A single tyrosine, the only one in the whole target, sits in a loop beside a mostly greasy helical surface, and a good binder has to deal with both. The target is an acyl carrier protein from Burkholderiales, and the binder is an antibody Fv with a heavy chain (HC) and a light chain (LC). All structures and outcomes here are computed, not measured, so real experiments could rank these designs differently.

Target sequence: MDNHDKLRHAFTEVMKLDAARVTDALAYGEAPEWDSLAHMALVAELENAFGLMLDTEDIIAMSSVAEIRRILGRLGVQF
Starting binder: VH: QVQLQQPGADLVRPGVSVKLSCKASGYTFTLSAINWVKQRPGQGLEWIGMILTYNGSARLSQKFKDKATLTVDKSSSTAYMQLSSPTSEDSAVYYCARLERGPYKKIYWGQGTLVTVSA VL: DIVLTQSPASLTVSLGQRATISCRASKSVRIGSANFLEWYQQKPGQPPKLLIYRASNLNSGIPARFSGSGSRTDFTLTINPVEADDVATYYCQQDLIFLKTFGGGTKLEIK

Here is the predicted structure of the unmutated complex.
């Protein structure tokens, strides 16, 4: 899987969403599937998929798919 | 129907670590987290932290990061919170609450364990 | 760290009247259009009971006389009309992302 697919897979696996719904606009609180439980689970899946350890500041900033891509990019993930 | 079983009370000597249990029954394969909440007598609620049940990933509030340790045992469907170096300030009711994924907020509370730290 | 300040600390109302309880957050609990604030009811010797989630959504099984409103930093729980069963302490909680905090609580009594 390329890195776009890994990112989408983390969302669909955790939130049971269709892959088409995983767009940059998808945001914490805008989707009912994305609550604090889903967020912690998503962070764990992203750490696994990309071999990262995310700190508290980054986890809090991951409020949308767009923000997650920006943060992962800063940490070396190529999209 | 998730039910959470907590011991009603635990008497603890100062400085002797204690491990509180929270056992789930009626469990499913749904992604879930166990939250822990402290309430001193006559006082408000304080969130301690939460732990994902499937992999043990935990996050603690800053106040409790050096006081509490959260673990899970998947084989027994039991979550644990260990209190290190208990003092009288740790005397409280400790609730566990299971948050499950769903289309709306699903949260199930245990009845709480009264921890008393005595001389 | 988001501090939640509830007011009043205690409230006495007559049966059938309106009770309002305020919760103010030190930082916004809003992401997008969603406000990550919950209201709980707690009676002595019982665990907390979820009333309202995401500021304004009534939890299943909760009477419609409970409602929540507000945005970003200022939130209100309204009980109208107040009934005898409503004697309890009420807490707001923020759950923005994963860090959670509770307000200090408001005791509701009926005169």
């Amino acid at each position: 899987m390329d890195n776009h697919d890994k990112l989408r897979h983390a969302f669909t696996e955790v939130m049971k969403l269709d892959a088409a719904r995983v767009t940059d606009a998808l945001a914490y609180g805008e989707a009912p599937e994305w609550d604090s439980l889903a967020h912690m689970a998503l962070v764990a899946e992203l750490e696994n998929a990309f071999g990262l350890m995310l700190d508290t500041e980054d986890i809090i900033a991951m409020s949308s798919v767009a923000e997650i891509r920006r943060i992962l990019g800063r940490l070396g993930v190529q999209f | 129907q998730v039910q959470l079983q907590q011991p009603g009370a635990d008497l603890v000597r100062p400085g002797v670590s204690v491990k509180l249990s929270c056992k789930a029954s009626g469990y499913t394969f749904t992604l879930s987290a166990i939250n822990w909440v402290k309430q001193r007598p006559g006082q408000g609620l304080e969130w301690i932290g939460m732990i994902l049940t499937y992999n043990g990933s935990a996050r603690l509030s800053q106040k409790f990061k050096d006081k509490a340790t959260l673990t899970v045992d998947k084989s027994s469907s039991t979550a644990y919170m260990q209190l290190s170096s208990p003092t009288s300030e740790d005397s409280a009711v400790y609730y566990c609450a299971r948050l499950e994924r769903g289309p709306y907020k699903k949260i199930y509370w245990g009845q709480g364990t009264l921890v008393t730290v005595s001389a | 760290d988001i501090v939640l300040t509830q007011s009043p600390a205690s409230l006495t109302v007559s049966l059938g009247q309106r009770a309002t309880i305020s919760c103010r957050a030190s930082k916004s609990v809003r992401i997008g259009s969603a406000n990550f604030l919950e209201w709980y009811q707690q009676k002595p010797g019982q665990p907390p009971k979820l009333l309202i989630y995401r500021a304004s959504n009534l939890n299943s099984g909760i009477p419609a006389r409970f409602s929540g409103s507000g945005s970003r930093t200022d939130f209100t729980l309204t009980i109208n009309p107040v009934e005898a069963d409503d004697v309890a302490t009420y807490y707001c909680q923020q759950d923005l992302i994963f860090l959670k905090t509770f307000g200090g609580g408001t005791k509701l009594e009926i005169k």

Residues are numbered sequentially along each chain. The tyrosine is target Y28. In the starting model, LC I31, F36 and I97 pack against it, while LC S33 hydrogen-bonds to target E30. The heavy chain covers the helix carrying target L37, M40 and A41, and HC R59 forms a salt bridge with target E47. This starting binder is the first template; each design below changes the current template.

Q: HC L52, in CDR-H2, packs on target A41. What does L52V, a slightly shorter greasy side chain, do?

A: It is expected to be a weaker binder, so the template stays. The new contacts cannot be modelled with confidence. Valine is still greasy but smaller, so it probably fills less of the space beside the helix.

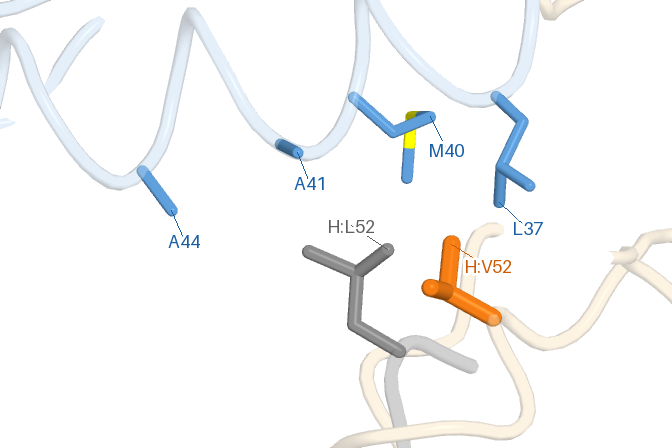
Close-up of HC L52V near target L37, M40, A41 and A44, with the old side chain gray, the new one orange and the target's residues blue. Each close-up shows one of several predicted models, with close polar atoms joined by dashes; the discussion ignores those that don't recur across predictions.

Q: Four mutations come together: HC N55D + HC G102R + LC F36M + LC I97L. N55 only grazes target A44, and G102 has no lasting contact. F36 packs on Y28 and G29; I97 packs on Y28, H39, I59 and I60 and hydrogen-bonds to Y28 through its backbone. How does the set fare?

A: This design scores below the template, which is kept. Its interface is not reliably placed, and no single mutation can be blamed. One possible factor is the loss of the aromatic ring at LC 36, next to Y28.

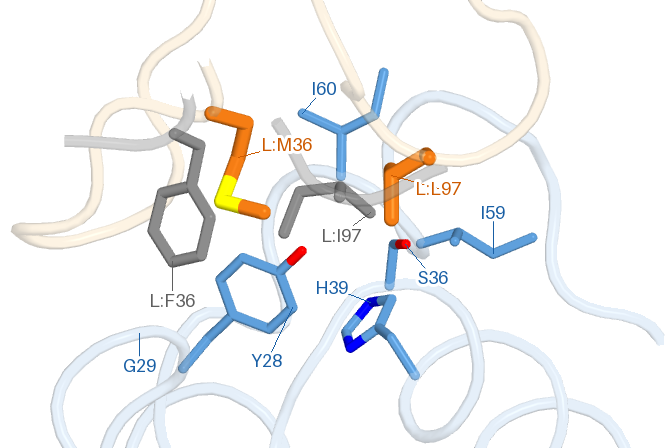
Close-up of LC I97L and F36M near target Y28, G29, S36, H39, I59 and I60.

Q: HC L31, in CDR-H1, packs on target A41, and LC I97, in CDR-L3, sits among Y28, H39, I59 and I60. What follows from HC L31F + LC I97R?

A: Predicted affinity is lower, and the template does not change. The model gives no dependable contacts for either new residue. Arginine brings a positive charge to a largely greasy patch, a plausible cost, though L31F may contribute too.

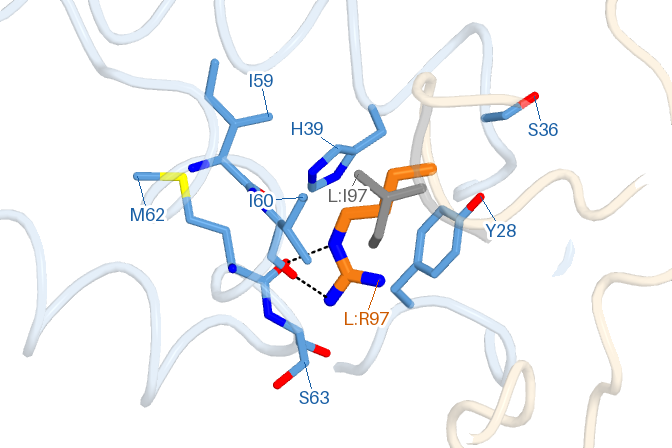
Close-up of LC I97R near target Y28, S36, H39, I59, I60, M62 and S63.

Q: Back to HC L52 and its packing on target A41. What if L52G removes the side chain altogether?

A: The mutation is predicted to diminish binding, and the template holds. The variant's placement is uncertain. Glycine has no side chain to pack with, which likely explains the loss.

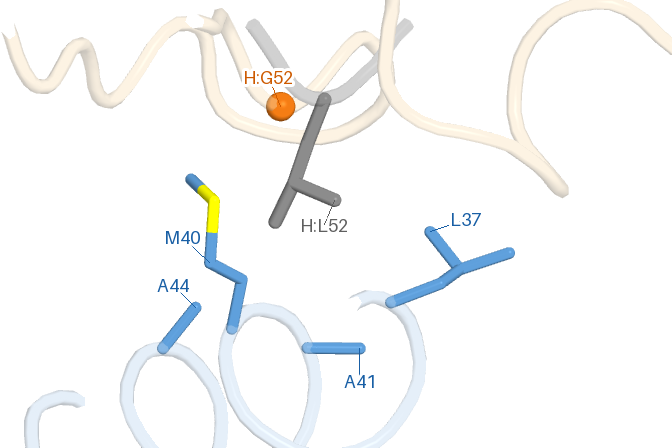
Close-up of HC L52G, laid onto the earlier design's pose, near target L37, M40, A41 and A44.

Q: LC I31, in CDR-L1, packs on Y28 and S63, while LC I97 packs on Y28, H39, I59 and I60. How does trimming both, as I31V + I97T, turn out?

A: It scores below the template, which remains in place. No trustworthy new contacts emerge. Both side chains shrink and threonine is also more polar, so reduced greasy contact is a fair guess, but the two effects cannot be separated.

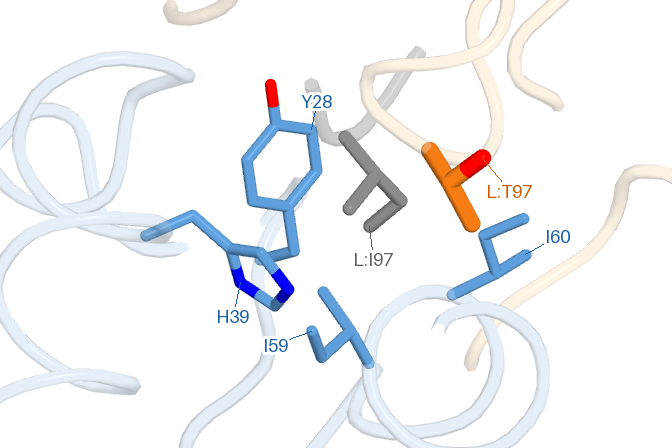
Close-up of LC I97T near target Y28, H39, I59 and I60.

Q: LC D95, in CDR-L3, lies at the edge, just touching Y28 and S36. What does the charge-reversing D95R do?

A: This is expected to be a weaker binder, and the template stands. The model cannot settle where the arginine goes. It is much larger than aspartate and oppositely charged, and either difference could disturb this edge.

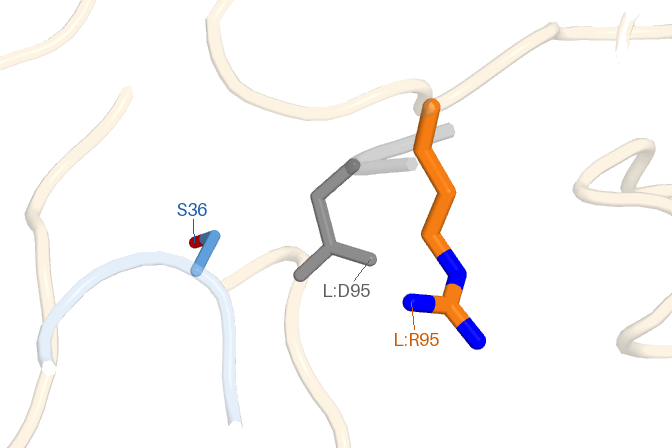
Close-up of LC D95R near target S36.

Q: LC I97 is now changed alone. It packs on Y28, H39, I59 and I60, with a backbone hydrogen bond to Y28. What does I97V do?

A: Predicted affinity drops, so the template is retained. The new contacts are not confidently modelled. Valine keeps the greasy character but loses bulk, which suggests that size matters here.

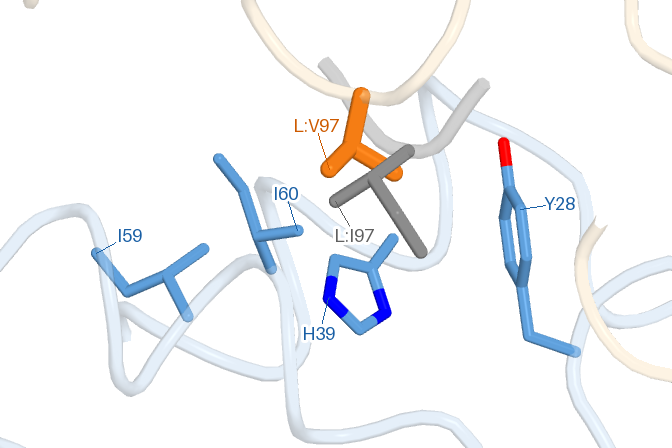
Close-up of LC I97V near target Y28, H39, I59 and I60.

Q: And if the same I97 becomes larger and aromatic, as I97F?

A: The mutation is predicted to boost binding, and it becomes the new template. F97 keeps the backbone hydrogen bond to Y28 and packs on Y28, H39 and I60. Its broad ring probably suits this greasy, partly aromatic patch.

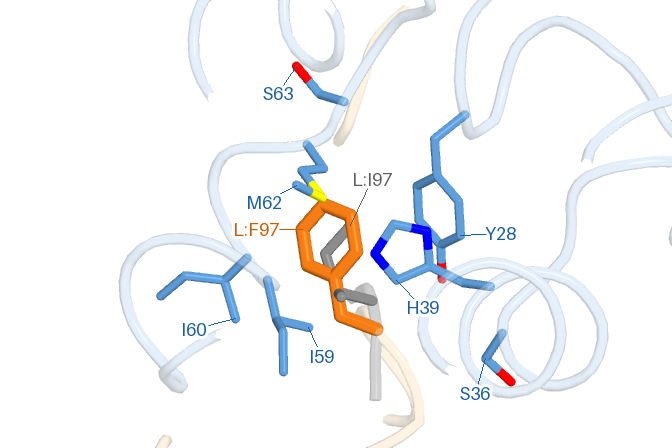
Close-up of LC I97F near target Y28, S36, H39, I59, I60, M62 and S63.

Q: HC N55 only grazes A44, whereas HC R101, in CDR-H3, packs on M15 and hydrogen-bonds to the backbone of V14 and M15. What comes of N55W + R101I?

A: The design scores level with the template, so neither mutation is carried forward. W55 packs on A41, A44 and E45, and I101 on L37 and A38. However, HC L31 loses its packing on L37 and A41, and L52 its packing on A41. The new greasy contacts may simply offset the lost ones.

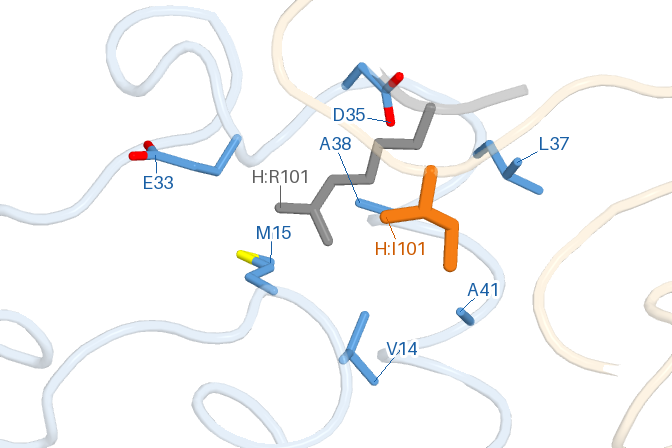
Close-up of HC R101I near target V14, M15, E33, D35, L37, A38 and A41.

Q: HC R101 still reaches V14 and M15, and LC L96 packs on Y28. What does HC R101H + LC L96F do?

A: It is expected to be a stronger binder, and both mutations join the template. H101 now packs on E33 and hydrogen-bonds to its backbone, while F96 only grazes Y28. The gain may lie in the histidine's polar contact, but the pair was not separated.

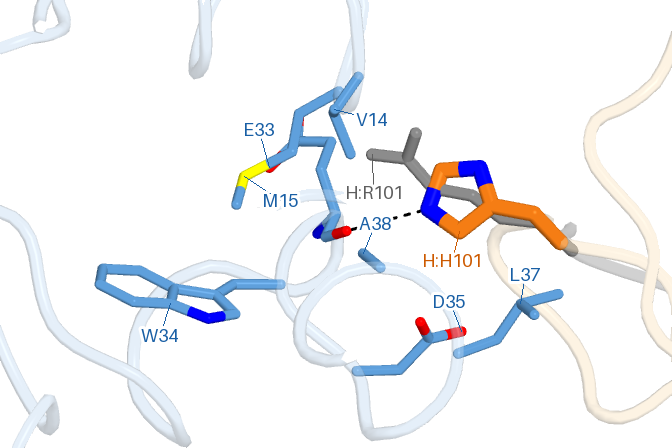
Close-up of HC R101H near target V14, M15, E33, W34, D35, L37 and A38.

Q: LC I31 packs on Y28. What if I31S replaces it with a small, polar side chain?

A: Predicted affinity is higher, and S31 enters the template. Its side chain hydrogen-bonds to the backbone of Y28 while still packing on that residue. LC A34 also gains a backbone hydrogen bond with G29, and F96 packs on Y28. The added polar contact is a likely reason.

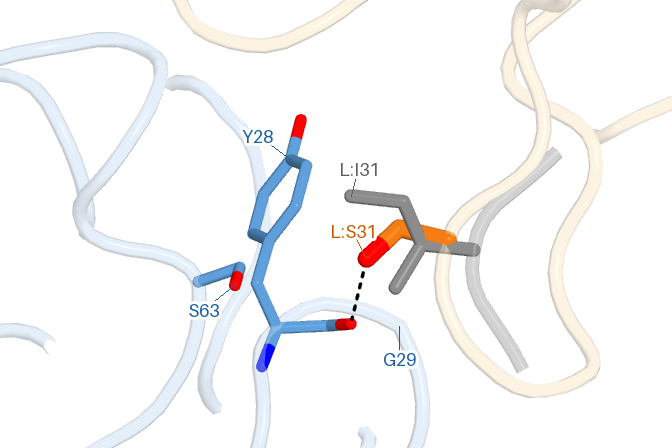
Close-up of LC I31S near target Y28, G29 and S63.

Q: HC L99, in CDR-H3, packs on L37. LC F97 packs on Y28, H39, I60 and S63, with backbone hydrogen bonds to Y28 and S36. What happens with HC L99I + LC F97R?

A: The pair scores below the template, which is unchanged. I99 still packs on L37. R97 keeps most of its predecessor's contacts and adds a hydrogen bond to the backbone of I60, but loses S63. Contacts alone do not explain the drop; placing a charge among greasy residues may carry a cost.

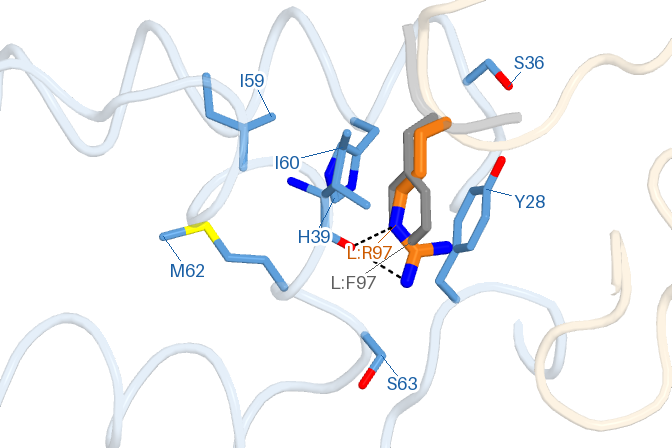
Close-up of LC F97R near target Y28, S36, H39, I59, I60, M62 and S63.

Q: HC L52 packs on M40 and A41, and HC E100 grazes L37. How does L52R + E100Q fare?

A: It is predicted to diminish binding severely, and the template stays. Neither new residue has a reliable placement. A long, charged side chain seems a poor match for M40 and A41, though E100Q came along as well.

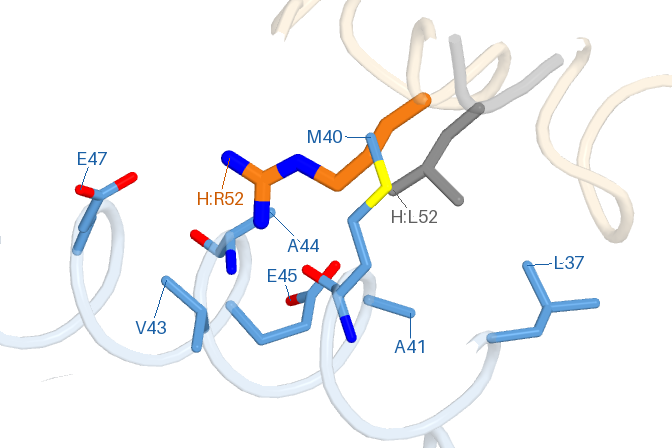
Close-up of HC L52R, laid onto the earlier design's pose, near target L37, M40, A41, V43, A44, E45 and E47.

Q: HC A33 grazes L37, and LC A34 packs on G29 and shares a backbone hydrogen bond with it. What does HC A33G + LC A34T do?

A: This design scores above the template and replaces it. G33 still grazes L37, and HC M50 now packs there. T34 packs on G29 and hydrogen-bonds to its backbone through the side chain. That polar contact may help, but A33G shares any credit.

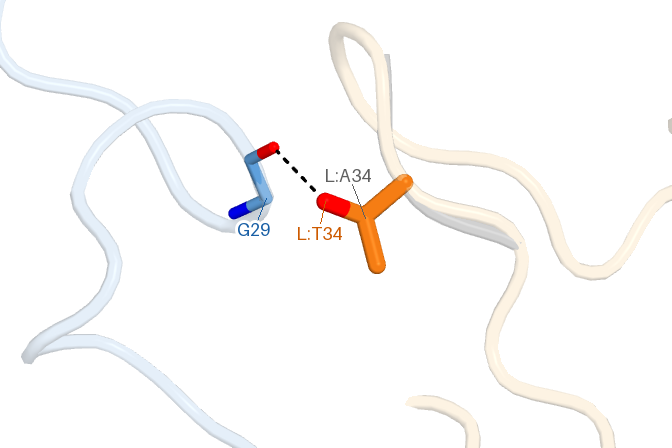
Close-up of LC A34T near target G29.

Q: Four mutations arrive: HC S57L + HC G102A + LC F96I + LC F97L. S57 grazes M40 and A44, G102 grazes D35, F96 packs on Y28, and F97 packs on Y28, H39, I60 and S63. What is the result?

A: A much weaker binder is expected, so the template is kept. L57 packs on A44, but I96 only grazes Y28, and L97 loses S63 and the backbone hydrogen bond to S36. HC L31 also lets go of L37 and A41, and Y54 loses its hydrogen bond to E45. Losing two aromatic rings near Y28 may matter, but the cause is not isolated.

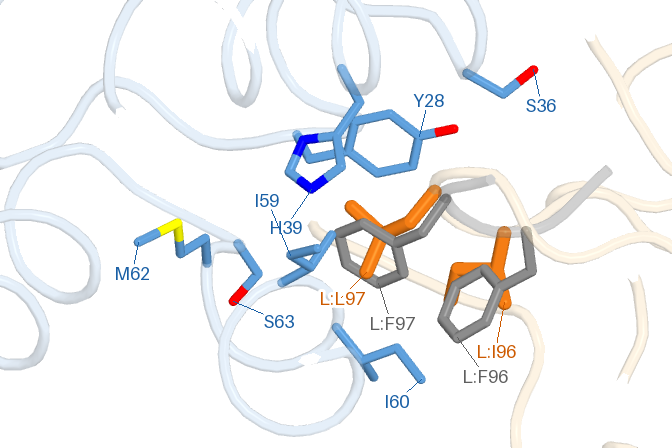
Close-up of LC F97L and F96I near target Y28, S36, H39, I59, I60, M62 and S63.

Q: Next is HC F29S + HC Y54D + LC F96L + LC K100V. F29 and K100 make no lasting contact, Y54 hydrogen-bonds to E45, and F96 packs on Y28. Where does this lead?

A: Predicted affinity rises, and all four mutations enter the template. D54 has no steady contact, and L96 only grazes Y28 and S36. LC F97 drops its backbone hydrogen bond to S36, while S33 gains a hydrogen bond to E30 and F98 packs on S36 and H39. The contacts do not show which mutation helps.

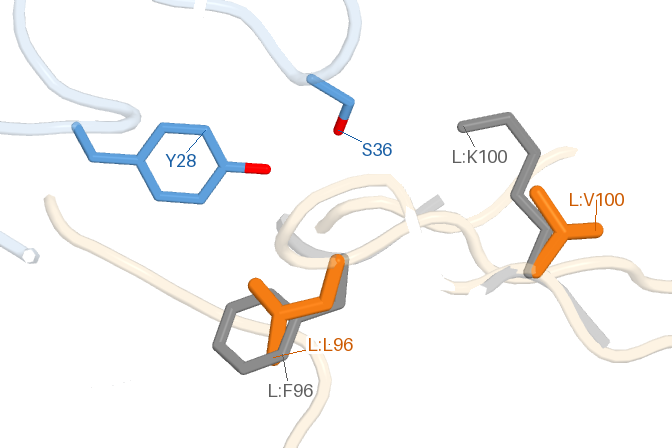
Close-up of LC F96L and K100V near target Y28 and S36.

Q: HC S57 grazes M40 and A44, while LC T34 packs on G29 and hydrogen-bonds to its backbone. What does HC S57T + LC T34D do?

A: It scores below the template, which stands. T57 packs on A44. D34 still packs on G29 but loses the side-chain hydrogen bond, a possible cause that S57T leaves unproven.

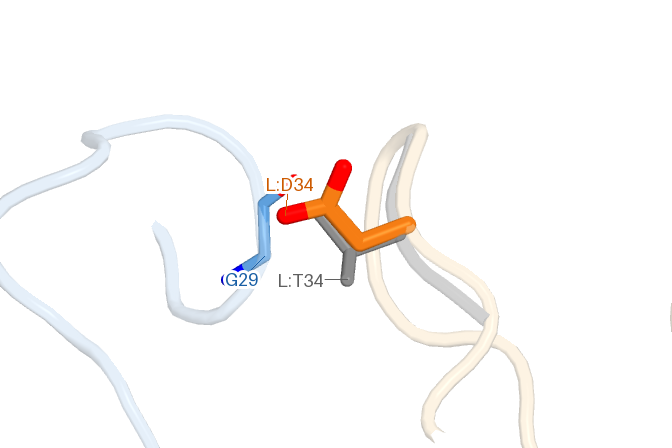
Close-up of LC T34D near target G29.

Q: LC G32, in CDR-L1, grazes Y28, G29 and E30. What does the long, positive side chain of G32K bring?

A: Almost no change in predicted binding, so the template keeps G32. K32 packs on A27 and E30, but S33 trades its backbone hydrogen bond to E30 for a side-chain one to the backbone of G29. Gain and loss may roughly cancel.

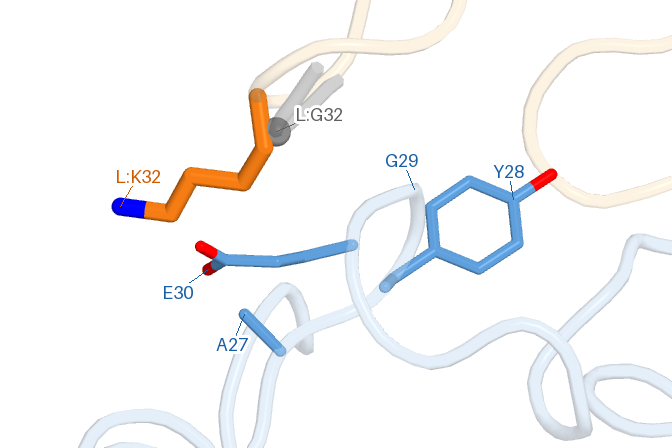
Close-up of LC G32K near target A27, Y28, G29 and E30.

The overall best is therefore the template set by F29S + Y54D + F96L + K100V, which is predicted to bind far more strongly than the starting binder.

Final binder: VH: QVQLQQPGADLVRPGVSVKLSCKASGYTSTLSGINWVKQRPGQGLEWIGMILTDNGSARLSQKFKDKATLTVDKSSSTAYMQLSSPTSEDSAVYYCARLEHGPYKKIYWGQGTLVTVSA VL: DIVLTQSPASLTVSLGQRATISCRASKSVRSGSTNFLEWYQQKPGQPPKLLIYRASNLNSGIPARFSGSGSRTDFTLTINPVEADDVATYYCQQDLFFLVTFGGGTKLEIK

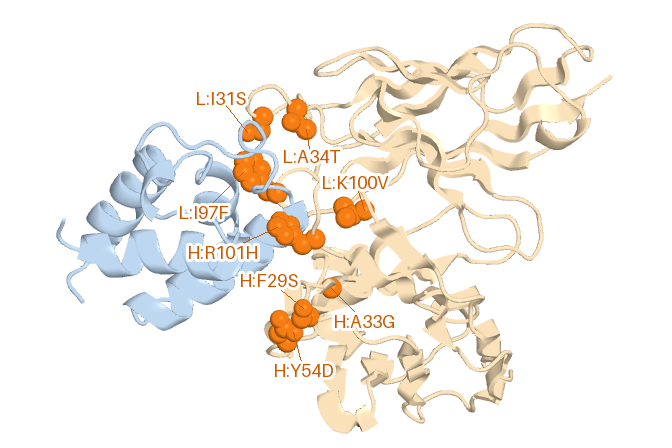
The whole final complex, with the target pale blue, the binder pale orange and the side chains that differ from the start shown as orange spheres.

What does this target want from a binder? Around Y28, H39 and I60, the predictions favor a large aromatic side chain at LC 97: phenylalanine beats isoleucine, and valine alone falls short. Leucine, threonine and arginine also appear only in weaker designs, though always with other mutations. Beside Y28 and G29, small polar side chains look useful: serine at LC 31 on its own evidence, threonine at LC 34 more tentatively. Against M40 and A41, the predictions favor keeping leucine at HC 52, since valine and glycine each weaken the design and arginine appears in a much weaker pair. Histidine at HC 101, reaching E33, is promising but unisolated. HC R59, paired with E47, and LC F98, packed on the helix, run through every design untested, so keeping them is sensible rather than proven. The predictions advise against shrinking the greasy contacts at HC 52 and LC 97, putting a positive charge at either, or reversing the charge at LC 95.